The binder covered a patch of strands and loops on a fibronectin type-III domain of human cardiac myosin-binding protein C. Prolines, a tyrosine and aliphatic side chains formed a largely nonpolar surface there, bordered by acidic residues and exposed backbone.

Target sequence: EPTHLAVEDVSDTTVSLKWRPPERVGAGGLDGYSVEYCPEGCSEWVAALQGLTEHTSILVKDLPTGARLLFRVRAHNMAGPGAPVTTTEPVTVQEI

Starting binder, an 83-residue minibinder: MDREKEIFREVFERMEEVMKKNSDKYDGTIDFFRVFYRAAEENGNYRAFFRWLKRYFTTNGDNLPDEVIELVREFFREFEELQ

Computed backbone of the complex, before any changes:
Amino acid sequence: EPTHLAVEDVSDTTVSLKWRPPERVGAGGLDGYSVEYCPEGCSEWVAALQGLTEHTSILVKDLPTGARLLFRVRAHNMAGPGAPVTTTEPVTVQEI
Amino acid sequence: MDREKEIFREVFERMEEVMKKNSDKYDGTIDFFRVFYRAAEENGNYRAFFRWLKRYFTTNGDNLPDEVIELVREFFREFEELQ
Repeated sequence: EPTHLAVEDVSDTTVSLKWRPPERVGAGGLDGYSVEYCPEGCSEWVAALQGLTEHTSILVKDLPTGARLLFRVRAHNMAGPGAPVTTTEPVTVQEI
Repeated sequence: MDREKEIFREVFERMEEVMKKNSDKYDGTIDFFRVFYRAAEENGNYRAFFRWLKRYFTTNGDNLPDEVIELVREFFREFEELQ
């Protein structure tokens, strides 16, 4: 699973996240990362991007102002998605 | 209430109605649409909700009934003409 998932910046409609690669990637290597978010109190996760990113950061755009969101990141390899790392506190989409 | 607010209320209510008609499996989807719609209402930023819905449709649209997809596409076309 990825490590050190952190919110780097928040605006009225965006959230910037960063993380680090997992300590172990396995023999097949890393295919990329998926990022999802879920409003606080809801059970369904929404994909933040289509497919996978090779980067360890993402700017999630076009988020509803004022929403309180949890984010999670999974590393993917040839065996499929790994365990996610999830933000521990909801992020409010609102520039400070 | 201005026209923009009424348009978004109507779209949300129709999406909710269609999703409930199709299956209980969409209850979770309805819940988060409601959260986001209410956030837009409270912050007066319906354009952010419109942009989010457009992006959501692009990235997650396969999860929705075809009827909802058609409704949203027509709404996007109409709303863009108001700009």

All structures were computed, and each change in binding reflects how a model judged that mutant's predicted interface, with nothing measured.

From the binder's second helix, Phe36 lay against target Tyr37, Pro39, Pro64, Ala67 and Leu69, with Phe32 nearby on target Pro39, Cys42, Glu44 and Val46. From its third helix, Trp52 hydrogen-bonded to target Tyr37 and Arg55 formed a salt bridge with target Asp62. Each mutant was built on and compared with the template, the best design up to that point. All mutations were in the binder.

The first mutant combined Asp31Pro, Phe32Trp, Trp52Phe and Arg55Tyr, and predicted binding was greatly reduced. No reliable pose emerged. Phenylalanine could not supply Trp52's hydrogen bond to target Tyr37, tyrosine lacked the charge to pair with target Asp62, and proline may have strained the second helix. Any of these could have contributed.

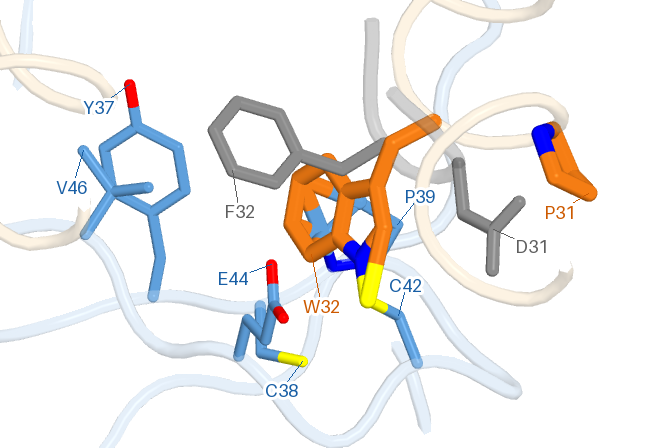
Phe32Trp and Asp31Pro near target Pro39, Cys42, Glu44 and Val46, with old side chains gray, new ones orange and target residues blue. Here and below, any dashes link polar atoms that lie close in one sampled model; a bond that most other predictions lack is treated as absent in the text.

With Thr59Ile and Asn60Gln, at the end of the third helix, predicted binding was improved. Isoleucine kept the threonine's contact with target Gln50 and also reached target Leu49. Glutamine preserved the hydrogen bond to the backbone of target Ala47 while touching target Val46. The added nonpolar contact plausibly helped, and this pair became part of the template.

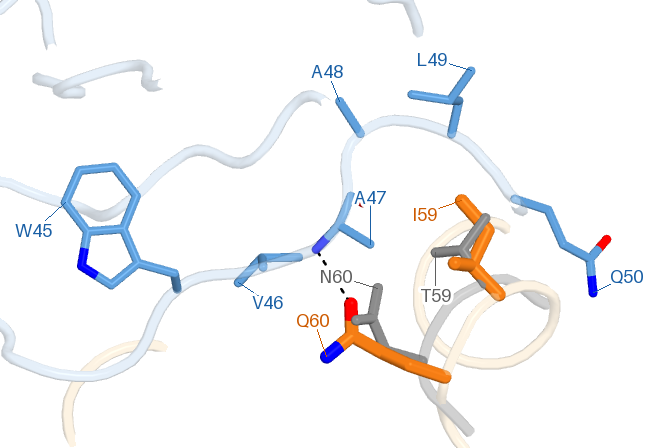
Thr59Ile and Asn60Gln beside target Val46, Ala47, Leu49 and Gln50.

Phe32His, Asn43Ser, Asn45Leu and Tyr56Phe together sharply reduced predicted binding. The model could not place this mutant with confidence. Both binder asparagines had hydrogen-bonded to target Thr65, which a leucine side chain cannot do, and histidine brought polarity to a position facing target Pro39 and Val46.

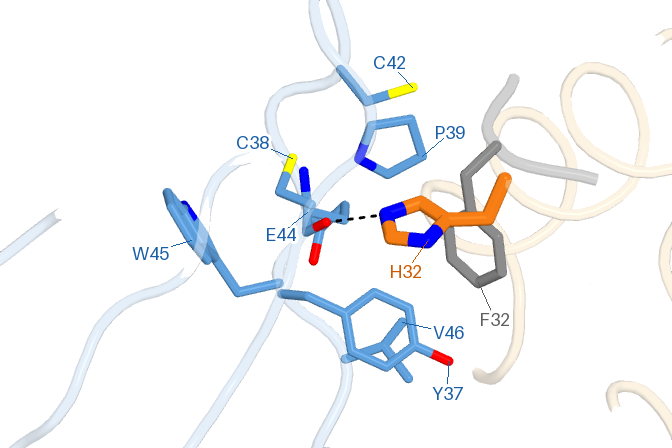
Phe32His near target Pro39, Cys42, Glu44 and Val46.

Thr29Lys, alone in the second helix, reduced predicted binding. Threonine had hydrogen-bonded to target Glu44, whereas lysine only grazed it despite their opposite charges. Farther away, binder Gln60 lost its hold on target Val46 and Ala47. A possible salt bridge had not formed in this setting, and existing hydrogen bonds had been given up.

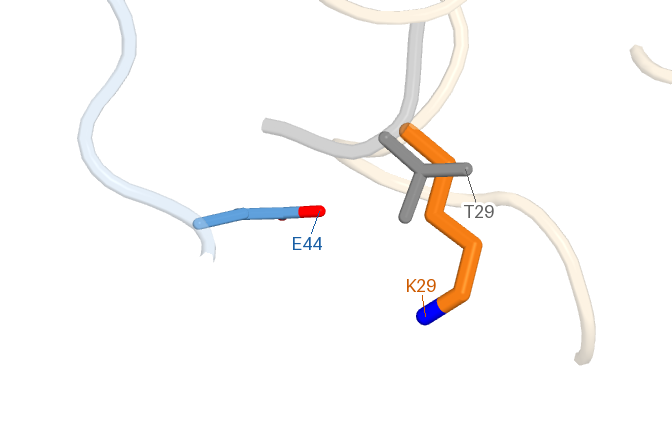
Thr29Lys beside target Glu44.

Predicted binding was also reduced by Phe36Trp with Arg51Leu. The larger ring at binder position 36 kept target Pro64 but left Tyr37, Pro39, Ala67 and Leu69 for Asp62 and Leu63, suggesting that it did not fit the phenylalanine's seat. In the third helix, leucine scarcely reached target Asp62, against which the arginine had rested.

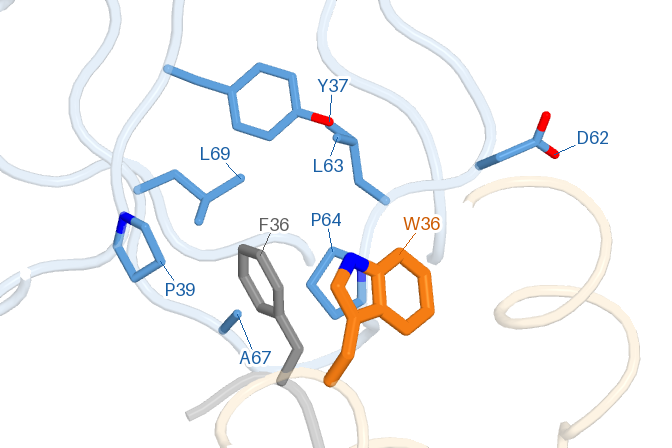
Phe36Trp among target Tyr37, Pro39, Asp62, Leu63, Pro64, Ala67 and Leu69.

The pair Arg55Gln and Tyr56Glu greatly reduced predicted binding. There was no dependable pose to inspect. Binder Arg55 had engaged target Asp62 and the backbone of target Lys61, while binder Tyr56 had covered target Val46. Removing a positive charge and adding a negative one probably suited this acid-bordered, nonpolar patch poorly.

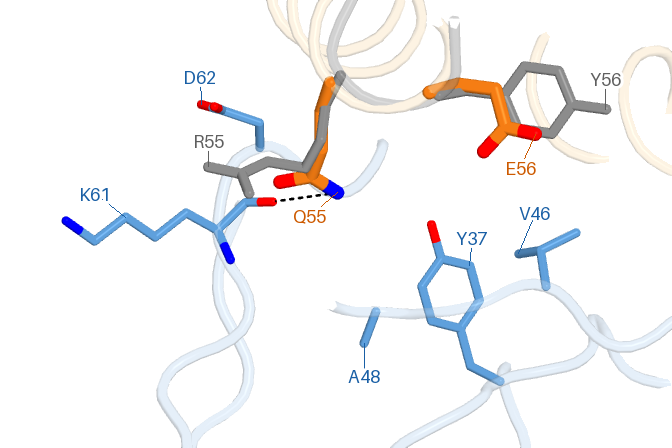
Arg55Gln and Tyr56Glu near target Val46, Lys61 and Asp62.

For Phe32His, Phe36Tyr, Ala39Ser and Tyr56Phe, predicted binding was strongly reduced, and the binder's position became uncertain. The three mutations in the second helix all added polar groups where the binder had met nonpolar side chains, including target Pro39, Ala67 and Leu69. Burying such groups without hydrogen-bond partners may have been costly.

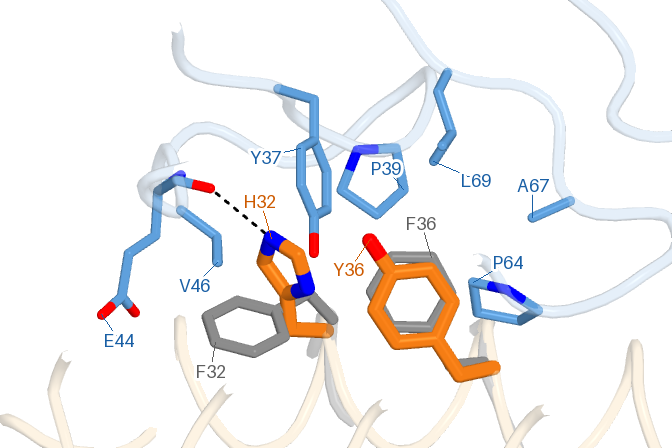
Phe36Tyr and Phe32His near target Tyr37, Pro39, Val46, Pro64 and Leu69.

Another mutant carried Phe32Leu, Phe36Arg, Trp52Phe and Gln60Lys, and its predicted binding was much reduced. It yielded no trustworthy complex. Arginine put a charge where binder Phe36 had lain among hydrophobic residues, and the donor to target Tyr37 was removed from binder position 52. Both were plausible causes, though neither was isolated.

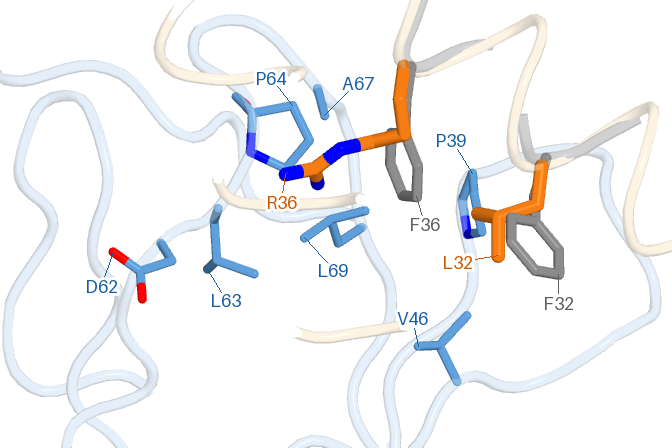
Phe36Arg and Phe32Leu, with the mutant superimposed on the template's pose, near target Pro39, Val46, Pro64, Ala67 and Leu69.

Combining Thr29Lys, Phe32Val, Asn43Thr and Ala48Ser improved predicted binding. This time binder Lys29 formed a salt bridge with target Glu44 and touched target Val46, while the smaller Val32 still met target Pro39, Glu44 and Val46. In the third helix, Ser48 sat against target Pro64 and hydrogen-bonded to the backbone of target Thr65, a bond that binder position 43 gave up.

All four mutations entered the template. Since Thr29Lys alone had been unfavorable, its effect seemed to depend on its neighbors, perhaps on room left by the valine.

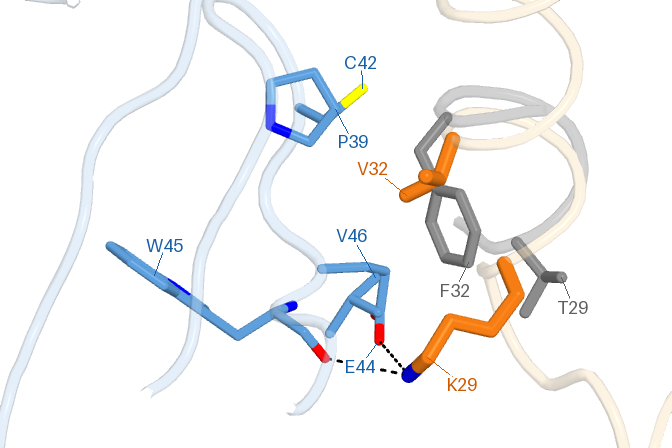
Phe32Val and Thr29Lys beside target Pro39, Cys42, Glu44 and Val46.

Predicted binding was greatly reduced when Val32Ile, Phe36Tyr, Arg51His and Trp52Glu were introduced. No convincing pose remained. In the template, binder Arg51 had formed a salt bridge with target Asp62, which a mostly neutral histidine would be unlikely to keep. Glutamate replaced the ring that had rested on target Pro64 with a charge near that same aspartate.

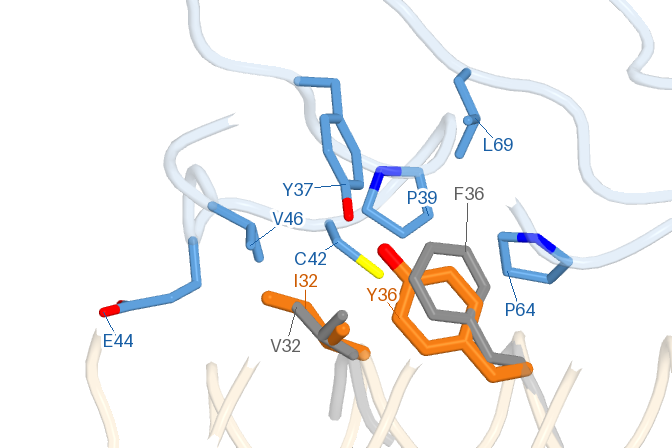
Phe36Tyr and Val32Ile near target Tyr37, Pro39, Val46, Pro64 and Leu69.

Phe36Leu, Ser48Asn, Tyr56Met and Ile59Leu gave markedly reduced predicted binding. Binder Leu36 retained target Pro39 and Pro64 but missed Tyr37, Ala67 and Leu69. The methionine lost target Val46, and binder Leu59 moved from target Leu49 to Gln50. The asparagine still hydrogen-bonded to target Thr65 but left Pro64. Hydrophobic character apparently did not suffice without the shape to cover this surface.

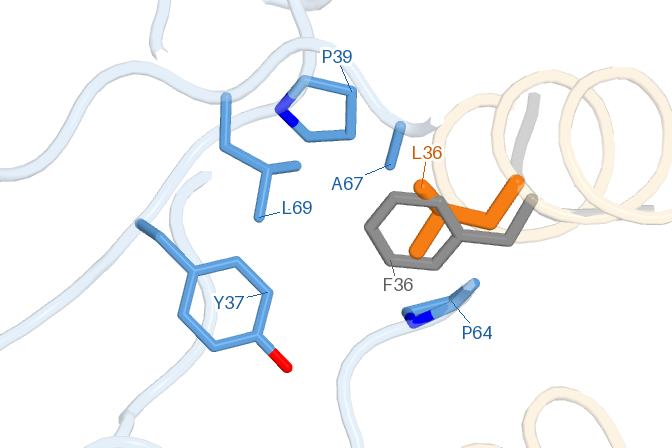
Phe36Leu among target Tyr37, Pro39, Pro64, Ala67 and Leu69.

With Phe8Ser, Arg38Glu, Glu41Asp and Arg55Asn, predicted binding was improved, and the mutant became the template. The first three positions had no lasting contact with the target, and Asn55 gave up the salt bridge to target Asp62. Elsewhere, binder Val32 traded target Val46 for Cys42. These contacts did not explain the gain, but they showed that arginine was dispensable at binder position 55 in this setting.

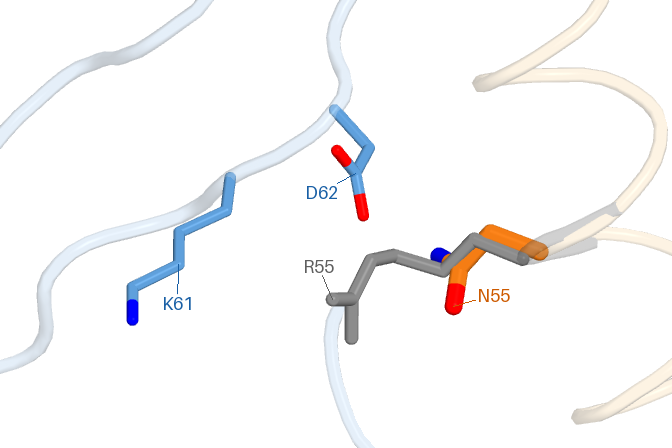
Arg55Asn near target Lys61 and Asp62.

The single mutation Asp2Leu, in the first helix, greatly reduced predicted binding. Neither side chain had a steady contact with the target, and the small shifts elsewhere offered no clear explanation. Aspartate often stabilizes the start of a helix, so an indirect effect on the binder's fold was conceivable.

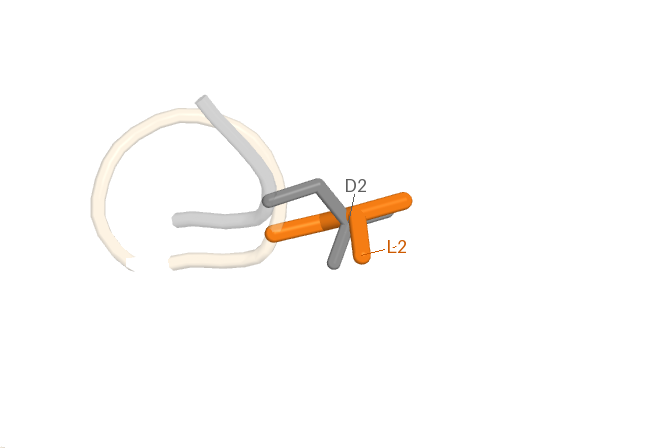
Asp2Leu, with no target residue close enough to be drawn.

Met1Ser, at the binder's amino terminus, improved predicted binding and was carried forward. This position also lay outside the interface. Binder Ala39 regained contact with target Ala67, but how the distant serine might have caused that was unclear.

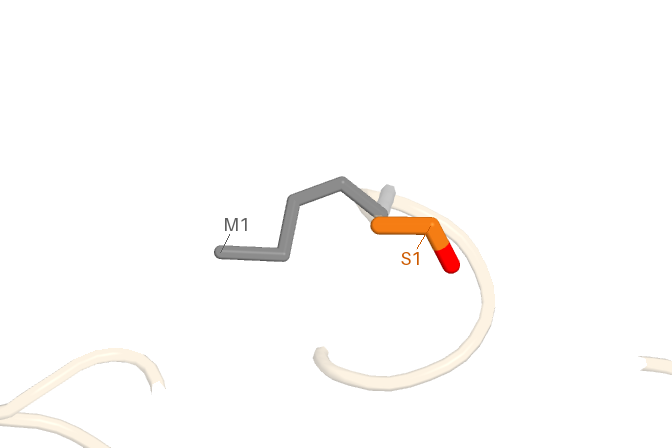
Met1Ser, with no target residue near enough to appear.

Gly28Ser with Ile30Leu, in the second helix, left predicted binding much reduced. Serine added a hydrogen bond to target Glu44, and binder position 30 stayed clear of the target. However, binder Ala39 lost target Ala67 and binder Arg51 lost its salt bridge to target Asp62. The new bond at the rim may have come with a shift that loosened other contacts.

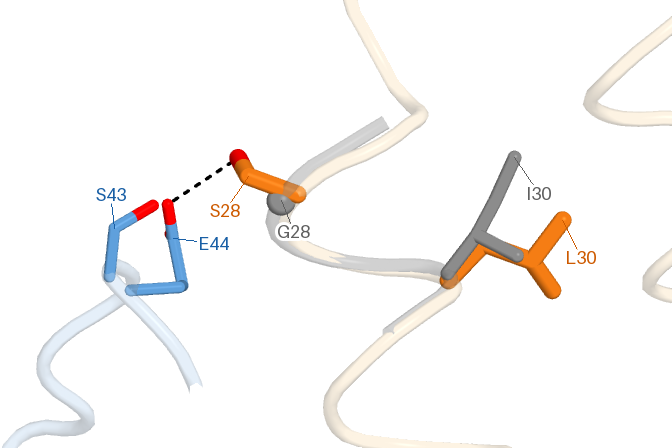
Gly28Ser and Ile30Leu near target Ser43 and Glu44.

Under Ser48Trp, Arg51Ser, Asn55Asp and Ile59Val, predicted binding was steeply reduced. Tryptophan made new contacts with target Asp62 and Leu63, but both it and binder Asn45 ended up without a bond to target Thr65. Valine still reached target Leu49. Target Asp62 lost its arginine partner and now faced binder Asp55, so repulsion probably added to the damage.

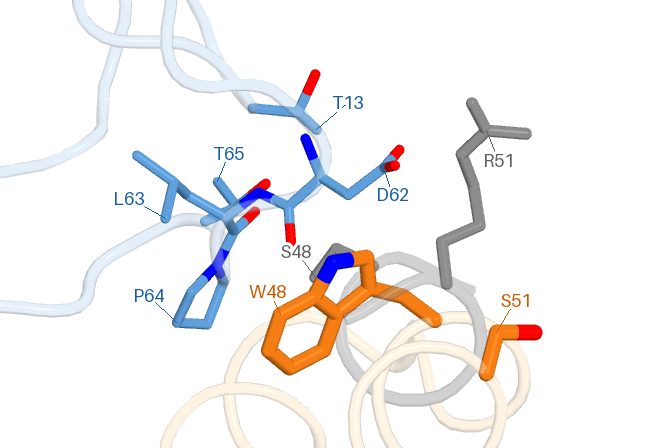
Ser48Trp and Arg51Ser near target Asp62, Leu63, Pro64 and Thr65.

Val35Pro, Ala39Leu, Arg51Gln and Ile59Val greatly reduced predicted binding. Proline, which tends to distort a helix, kept target Pro39 but lost Cys42. Leucine spread from target Ala67 onto Gly66, while binder Asn45 lost its hydrogen bond to target Thr65. Glutamine hardly reached target Asp62, so the salt bridge was again missing.

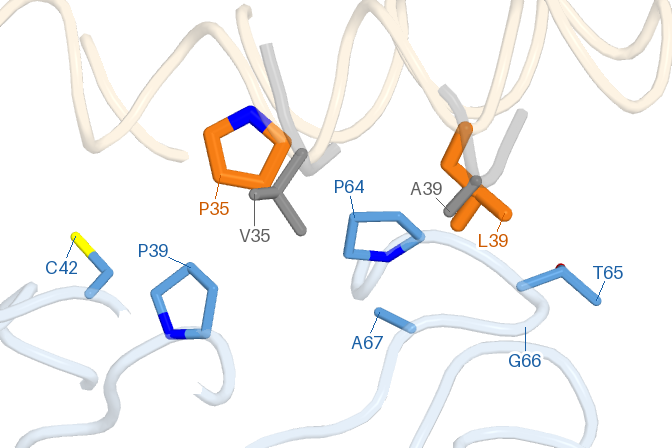
Ala39Leu and Val35Pro beside target Pro39, Cys42, Gly66 and Ala67.

The best design overall was the template reached with Met1Ser. It also carried Phe8Ser, Thr29Lys, Phe32Val, Arg38Glu, Glu41Asp, Asn43Thr, Ala48Ser, Arg55Asn, Thr59Ile and Asn60Gln. Its predicted binding was greatly improved over the start, and its interface was modelled with confidence.

Final binder: SDREKEISREVFERMEEVMKKNSDKYDGKIDVFRVFYEAADETGNYRSFFRWLKNYFTIQGDNLPDEVIELVREFFREFEELQ

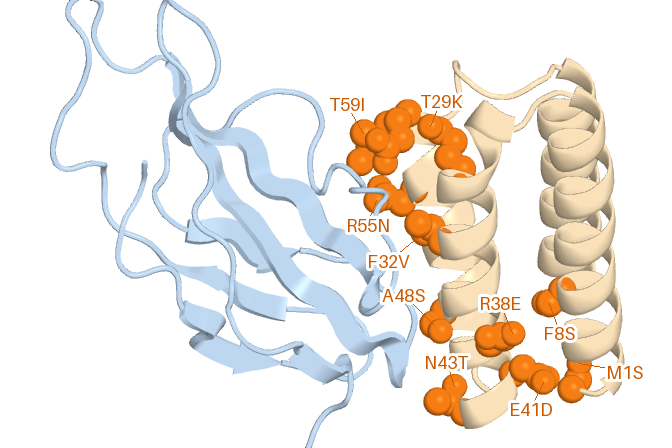
The whole final complex, with the target pale blue, the binder pale orange and side chains that differ from the start as orange spheres.

For this target, the predictions favored a closely fitted nonpolar center. Binder Phe36 spanned target Tyr37, Pro39, Pro64, Ala67 and Leu69, supported by the compact Val32, Val35 and Ala39. Binder Trp52 supplied both a ring for target Pro64 and a hydrogen bond to target Tyr37, while binder Tyr56 covered target Val46 and binder Ile59 met target Leu49.

Around that center, the predictions favored positive charges facing the target's acids, with binder Lys29 at Glu44 and binder Arg51 at Asp62. Neutral polar side chains suited the loops, with binder Asn45 and Ser48 bonding to target Thr65 and binder Gln60 to the backbone of target Ala47.

Every mutant that replaced binder Phe36, Arg51, Trp52 or Tyr56 had reduced predicted binding, although none of those replacements was tested alone. With that caution, the predictions argued against polar groups in the center, acids near target Asp62, prolines in the second helix, extra bulk at binder positions 36, 39 and 48, and exchanging the distant binder Asp2 for leucine.